Biochemist: The target is a MerR family transcriptional regulator from Actinomycetes: MRIGDAAAAAGTTARALRFYEQRGLLPPPARTPTGQRQYGAADVALVRVIRELLALGLTIEDLRTRADRLPLLAQDPPPPCGSGGSGSSGDGFAPVVDRRIAALDEEIARLTRQREELARRASPVAG

The starting binder is an antibody Fv: VH: QVQLVQSGAEVKKPGASVKVSCKASGYSFTKFAMHWVRQAPGQGLEWMGYIIPLYDWEKYNEKFKGKATMTSDTSASTAYMELSSLRSDDTAVYYCARSLLWSTGFAYWGQGTTVTVSS VL: DIVMTQSPSTLSASVGDRVTITCKASQSISKALAWYQQKPGKAPKLLISDASTLQSGVPSRFSGSGSGTEFTLTISSLQPDDFATYFCQQDEGLTRTFGQGTKLEIK

The two are predicted to dock like this:
């Protein structure tokens, strides 16, 4: 399929697909004899995974350092638990996810302090 | 079970090339990256790069660009690494390896292929 | 590239000893660190992923800790099978790099 149809199937834009390619998250697509980009179902699935992970707050660099693993996330169904040689739990972007969770926890703490300060200032005395 | 079986030892003269194979079994070959790692005699390990067979998509350690060429044959579940313009300092054991899905590290290794370059 | 520096380069110890091997990264790698054991003539064996996660089939006397730039591998009670070379490896950068290795020798 052409870049516009691939973008629509993945819920994004042609500009985003070219950006992911430029940043090393997508392979260079196959080309028609006239040089136009061609995309398959595997490419669309990979784009959907990239978008899902970015929406969870992972960065482009987080994904780029793990690009060798992204195609497995695009499978339907995903790989069986333990197929990567780990124990009974599924494999993950564990260090990257842990970093992101820690950053979210820090932001939650900051927002909590901010809310508490506002509530304290709004309280008359006996508060 | 995952197995990576590499081609046998090679003795080459300077200037020649060599192509090492790594036959995979026990997993979906096309969807995992196959990494290559070298170990010179008495030395540590150096990561050389990987290929993702599903996309025929390679990434190289900058040190090995122009020296190494990684390819795959999905019908044979086999990855290849070719070393060109061999020099005596290319003498090493060359491993293929596959990472865990999510976690850090190479859980599966080939037995290694010794490449000896001597005049 | 992220430089991984192990210490010590060589460690002599006896069966039953508690040993610790240190790995330092030139910049933060969070927990993106693996530990390997390698015996002569053999491929490396993954012991620990993600700084502290013990791989299936690896004895519980092995443990890993650390985050950021400093990491340790600990063997709580050394066994004869544990005399080998140990490597750390980072997976945070685009170029994966290994420590230079620590040879654990029988005293």

Where does it sit?

Structural biologist: All structures and binding effects here are computed predictions, with no laboratory measurement behind them. H: and L: mark the antibody's heavy and light chains, each numbered sequentially; target residues have no prefix.

The site centres on a helical stretch containing D68 and R69, which form salt bridges with L:R96 and L:D91, respectively. H:Y55 and H:W57 cover a patch around P27, while CDR-H3, the third heavy-chain binding loop, reaches L72, L73 and the loop around G92.

Biochemist: With that as our baseline, what do H:K31Y and H:T104V do?

Structural biologist: H:K31 rests against Q75, and H:T104 grazes R66, R69 and P95. The pair is predicted to strengthen binding and becomes the baseline. Tyrosine keeps the Q75 contact, perhaps offering a broader surface, while valine only brushes R69. Neither mutation can be credited alone.

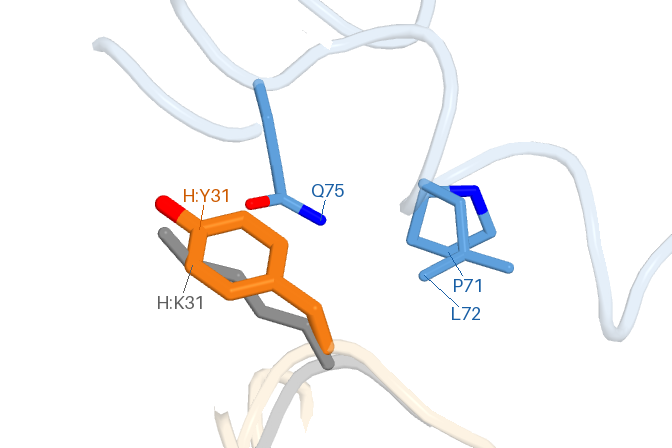
H:K31Y near P71, L72 and Q75, with the old side chain gray, the new one orange and target residues blue. In every panel, a dashed line is a polar contact in that particular model; the text follows the consensus of the predictions, so the two can differ.

Biochemist: What about L:T53S with L:D91E?

Structural biologist: L:T53 has no lasting contact; L:D91 pairs with R69 and hydrogen-bonds to R66 through its backbone. Predicted binding is about the same, so the baseline stays. Glutamate keeps the salt bridge without the R66 bond. H:S99 also loses its bond to R69, but new CDR-H3 packing against G90 and D91 may compensate.

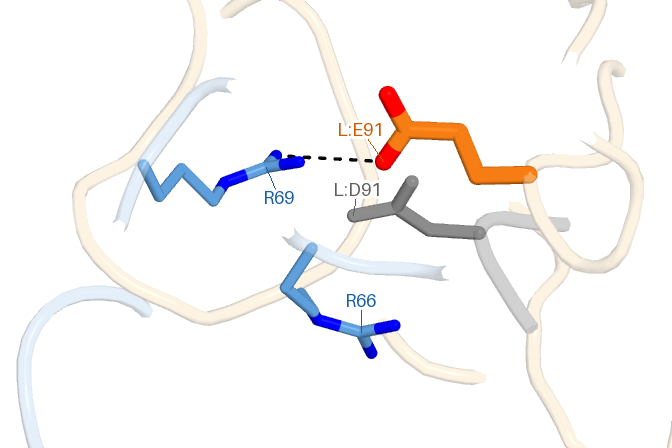
L:D91E beside R66 and R69.

Biochemist: And H:F32I with L:L94F?

Structural biologist: H:F32 lies against L72, and L:L94 against R64. This round makes little difference to modelled binding and is set aside. Isoleucine contacts R69 instead, and phenylalanine only skims R64, suggesting some latitude at both positions.

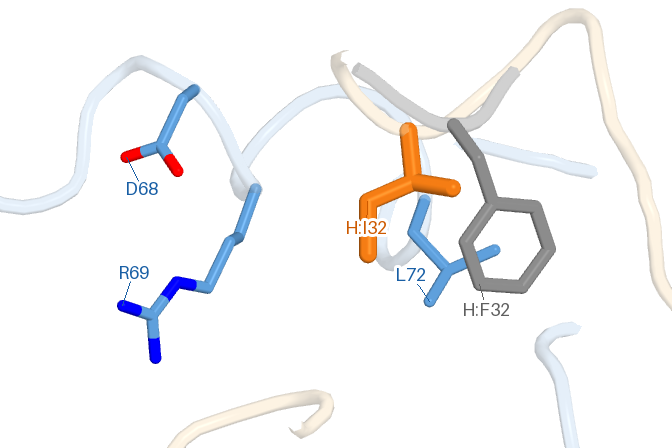
H:F32I with D68, R69 and L72.

Biochemist: How do H:S103Y and L:L94T fare?

Structural biologist: H:S103 bonds to R69 through its backbone, and L:L94 touches R64. Together the mutations are predicted to weaken binding and are dropped. Both interactions survive, so the contacts don't explain the loss.

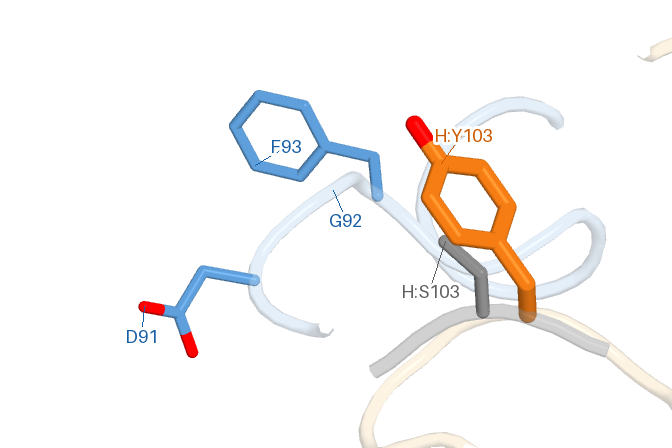
H:S103Y near D91, G92 and F93.

Biochemist: What happens with H:F32I, H:A33R and L:A32E?

Structural biologist: H:F32 meets L72, H:A33 grazes D68, and L:A32 has no steady partner in the baseline. Binding is predicted to weaken sharply, and we keep none of them. No reliable pose emerges. Since H:F32I was tolerated earlier, I suspect the alanine replacements, whose long, charged side chains may not fit.

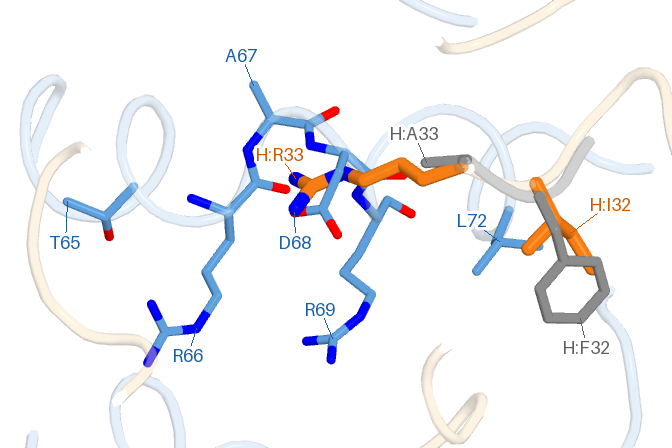
H:A33R and H:F32I overlaid on the baseline pose, near T65 through R69 and L72.

Biochemist: What of H:S99G and L:T53N?

Structural biologist: H:S99 hydrogen-bonds to R69, while L:T53 doesn't engage the target. Expected binding holds level, leaving the baseline in place. Neither replacement makes a stable contact, so the serine's bond appears dispensable.

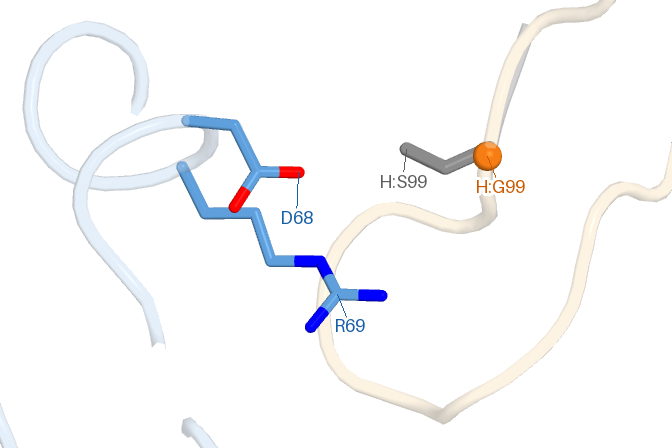
H:S99G beside D68 and R69.

Biochemist: Suppose H:F32L, H:L101D and L:D91L come together?

Structural biologist: H:F32 touches L72, H:L101 touches L72 and P79, and L:D91 engages R66 and R69. This set is predicted to weaken binding greatly and is discarded. The pose is too uncertain to assign contacts. Plausibly, leucine deprives R69 of a countercharge while aspartate brings charge to a nonpolar patch, but their effects aren't separated.

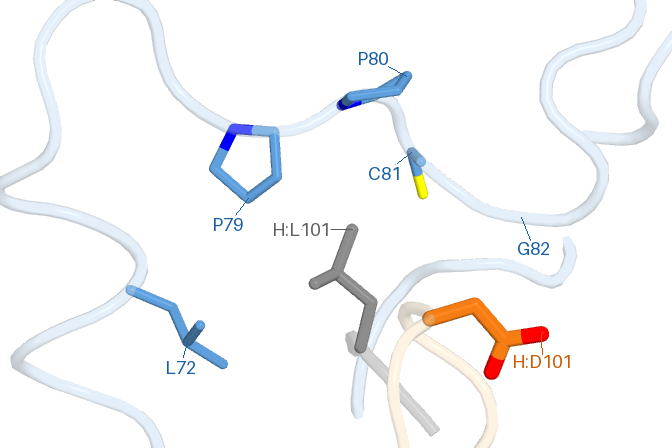
H:L101D overlaid on the baseline pose, near L72, P79 and P80.

Biochemist: How about H:I52H, H:W102K and L:T53K?

Structural biologist: H:I52 sits against D68 and P71, H:W102 against L73 and G92, and L:T53 has no regular partner. The prediction is weaker binding, so the baseline stands. Histidine retains only P71. H:K102 meets D91 and bonds backbone to backbone with G92, while L:K53 stays unengaged. Lost packing on D68 and L73 may be the cost; the H:S99 bond to R69 also disappears.

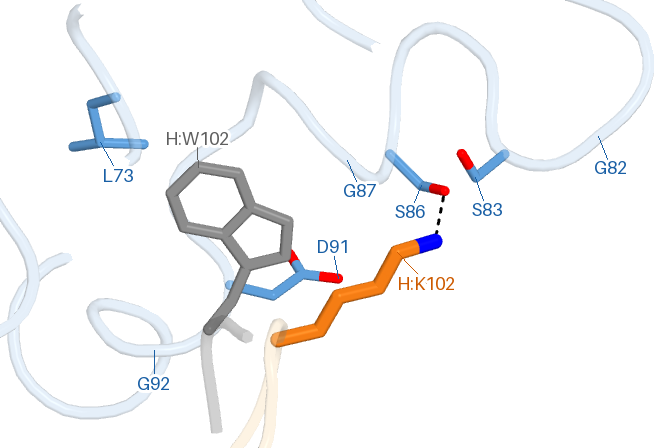
H:W102K with L73, D91 and G92.

Biochemist: And H:F32Y with H:L101V?

Structural biologist: Both original residues contact L72, and H:L101 also reaches P79. These mutations are predicted to strengthen binding and are carried forward. Tyrosine stays on L72. Valine leaves it but keeps P79, and its backbone bonds to R69. The shorter side chain may help the loop settle, though tyrosine could contribute too.

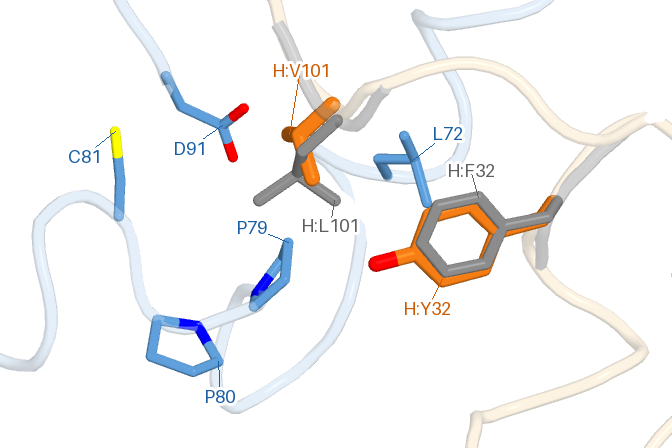
H:L101V and H:F32Y near L72 and P79.

Biochemist: What follows from H:Y31D and H:W102E?

Structural biologist: H:Y31 leans on Q75. H:W102 now contacts L73, F93 and A94, with backbone bonds to R66 and R69. Predicted binding weakens substantially, and the pair is rejected. Aspartate hydrogen-bonds to Q75, while glutamate lies along S88 to G90 in a shifted pose. L:E92 gains a salt bridge to R66, but L:D50 leaves P95 and L:L94 leaves R64. A charge probably suits the tryptophan's nonpolar surroundings poorly.

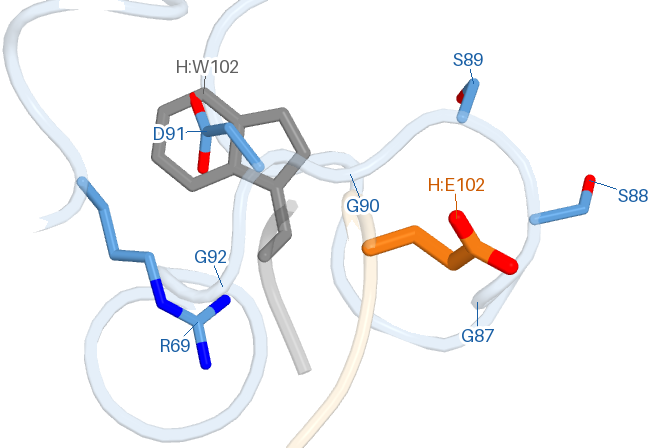
H:W102E with R69, S88, S89 and G90.

Biochemist: What do L:S30F and L:S49N do?

Structural biologist: L:S30 just reaches R99, and the framework residue L:S49 brushes G90. There is no appreciable change in computed binding, so neither is kept. Phenylalanine settles against R99 and asparagine makes no steady contact. H:V101 picks up L72 and H:W102 picks up L53, so extra contacts need not bring a gain.

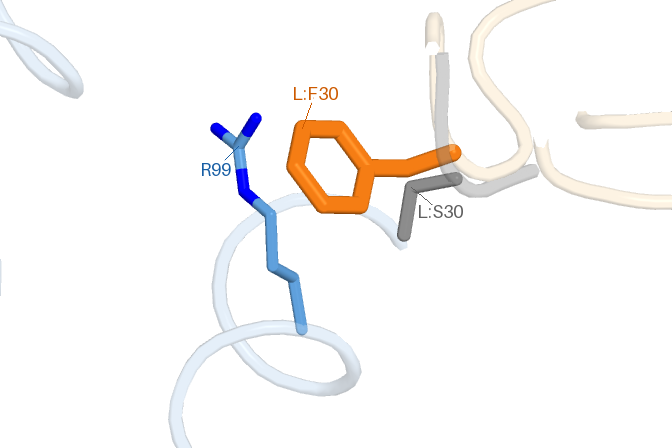
L:S30F beside R99.

Biochemist: And H:S103Q with L:L94Q?

Structural biologist: H:S103 bonds to R69 and the backbone of G92; L:L94 rests on R64. Binding is expected to stay similar, and the baseline is unchanged. H:Q103 keeps the backbone bond to R69 and trades G92 for D91, possibly an even exchange. L:Q94 scarcely reaches R64.

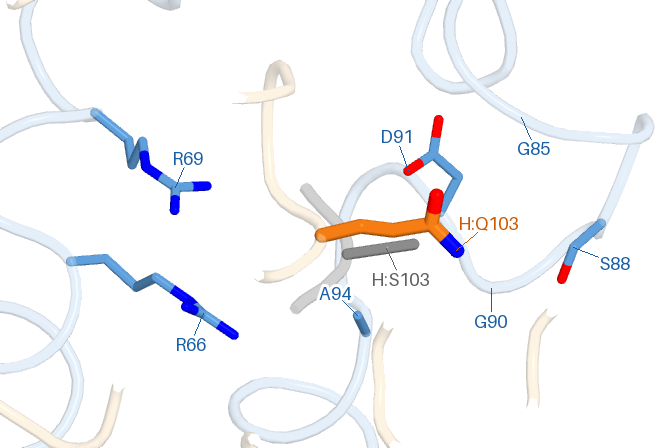
H:S103Q near R69, G90 and D91.

Biochemist: What if the reversions H:Y31K and H:Y32F accompany H:W102Y?

Structural biologist: The two tyrosines touch Q75 and L72, while H:W102 lies against L73, F93 and A94. The combination is predicted to weaken binding and isn't adopted. The reverted residues keep their partners. H:Y102 moves to P79, D91 and G92, swapping backbone bonds to R66 and R69 for bonds to G92 and F93. That rearrangement or the reversions could be responsible.

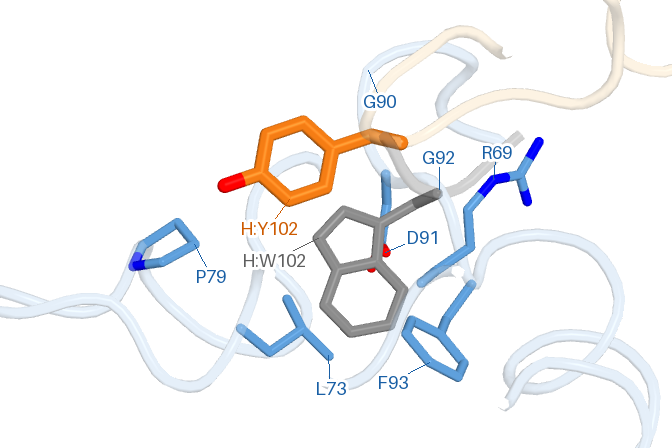
H:W102Y among P79, D91, G92 and F93.

Biochemist: Where do H:S99F, H:V104Q and L:S30Q lead?

Structural biologist: H:S99 bonds to R69, H:V104 contacts P95, and L:S30 grazes R99. Modelled binding hardly moves, so we retain the baseline. Phenylalanine lies against D68, R69 and L72, L:Q30 meets R99, and L:E92 pairs with R66. These gains may be offset by losing the serine's bond and the valine's packing.

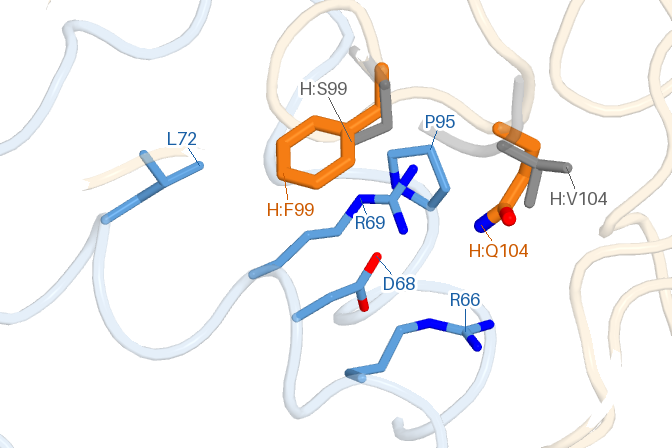
H:S99F and H:V104Q with R66, D68, R69, L72 and P95.

Biochemist: How about H:W102G, H:S103E and L:L94N?

Structural biologist: H:W102 covers L73, F93 and A94, H:S103 bonds to R69 and G92, and L:L94 touches R64. This round is roughly neutral for predicted binding and isn't carried forward. Glycine bonds backbone to backbone with G92, glutamate keeps the backbone bond to R69 and meets G90, and asparagine hydrogen-bonds to R64. Those interactions may balance losing the indole ring and the L:D50 contact with P95.

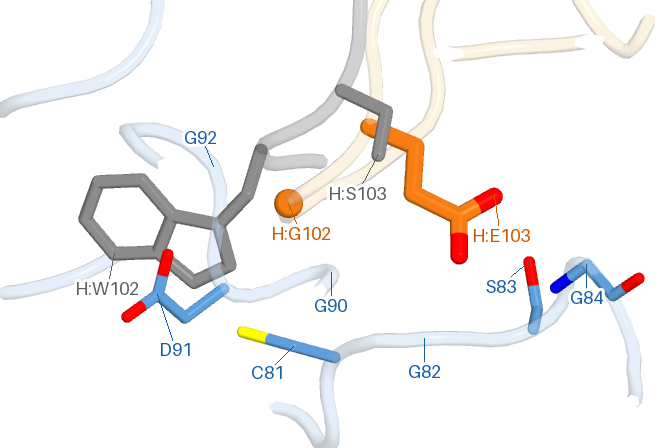
H:W102G and H:S103E near G90, D91 and G92.

Biochemist: And H:S99T, H:V101G and H:W102L?

Structural biologist: All three original residues bond to R69; H:V101 also touches P79, and H:W102 the L73 and F93 patch. The trio is predicted to strengthen binding and becomes the baseline. Threonine and glycine make only glancing contact. Leucine nestles against L72, L73, D91 and F93, with backbone bonds to R69 and G92. H:H35 gains packing on D68, while L:D50 loses P95. Glycine's flexibility may help seat the leucine, though no mutation is isolated.

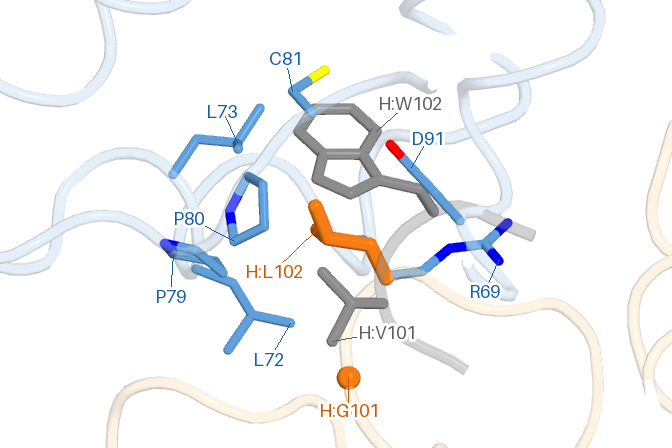
H:W102L and H:V101G with R69, L72, L73, P79 and D91.

Biochemist: What about H:Y32F, H:Y55F and L:D91R?

Structural biologist: H:Y32 touches L72. H:Y55 contacts P27, A42, L46 and P71 and bonds to the A42 backbone, while L:D91 pairs with R69. Much weaker binding is predicted, so the baseline holds. Without a dependable pose, I can only infer that arginine repels R69 and that removing the H:Y55 hydroxyl adds to the cost.

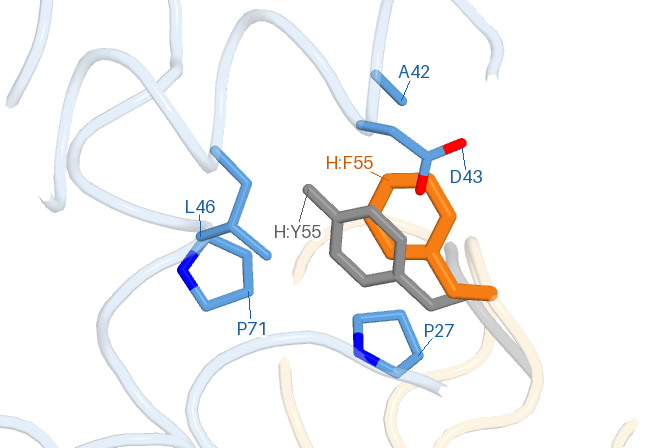
H:Y55F overlaid on the baseline pose, near P27, A42, L46 and P71.

Biochemist: Which design comes out best overall?

Structural biologist: The one carrying H:K31Y, H:F32Y, H:S99T, H:L101G, H:W102L and H:T104V relative to the start, with its light chain unchanged. It is predicted to bind far more strongly, with moderate confidence in the interface: VH: QVQLVQSGAEVKKPGASVKVSCKASGYSFTYYAMHWVRQAPGQGLEWMGYIIPLYDWEKYNEKFKGKATMTSDTSASTAYMELSSLRSDDTAVYYCARTLGLSVGFAYWGQGTTVTVSS VL: DIVMTQSPSTLSASVGDRVTITCKASQSISKALAWYQQKPGKAPKLLISDASTLQSGVPSRFSGSGSGTEFTLTISSLQPDDFATYFCQQDEGLTRTFGQGTKLEIK

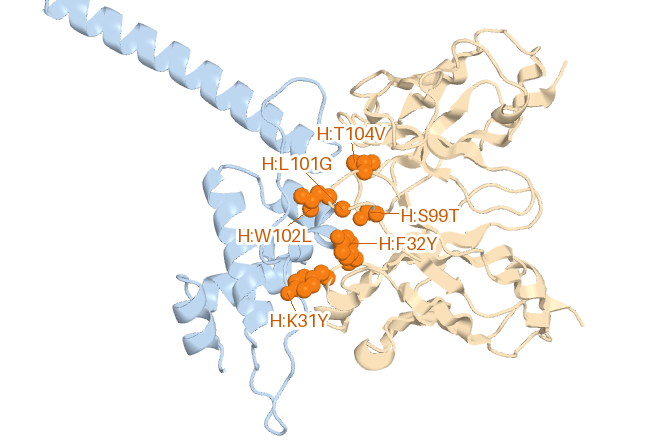
The final complex, with the target pale blue, the binder pale orange and side chains that differ from the start as orange spheres.

Biochemist: So what does this target want from a binder?

Structural biologist: The predictions favor complementary charges at the centre: L:D91 opposite R69, L:E92 opposite R66 and L:R96 opposite D68, which also hydrogen-bonds to H:H35. Aromatic H:Y55 and H:W57 cover the P27 patch, though their individual contributions are untested.

They also favor tyrosines at H:31 and H:32, against Q75 and L72, and a CDR-H3 whose backbone reaches R69 and G92. In the best version, glycine at H:101 precedes a leucine that packs against L72, L73 and F93. Changes at L:30 and L:53 show no evident benefit.

The predictions argue against losing the acid at L:91, adding charge at H:101 or H:102, and putting long, charged residues at H:33 and L:32 together. Because every round combines mutations, each of these preferences remains an inference.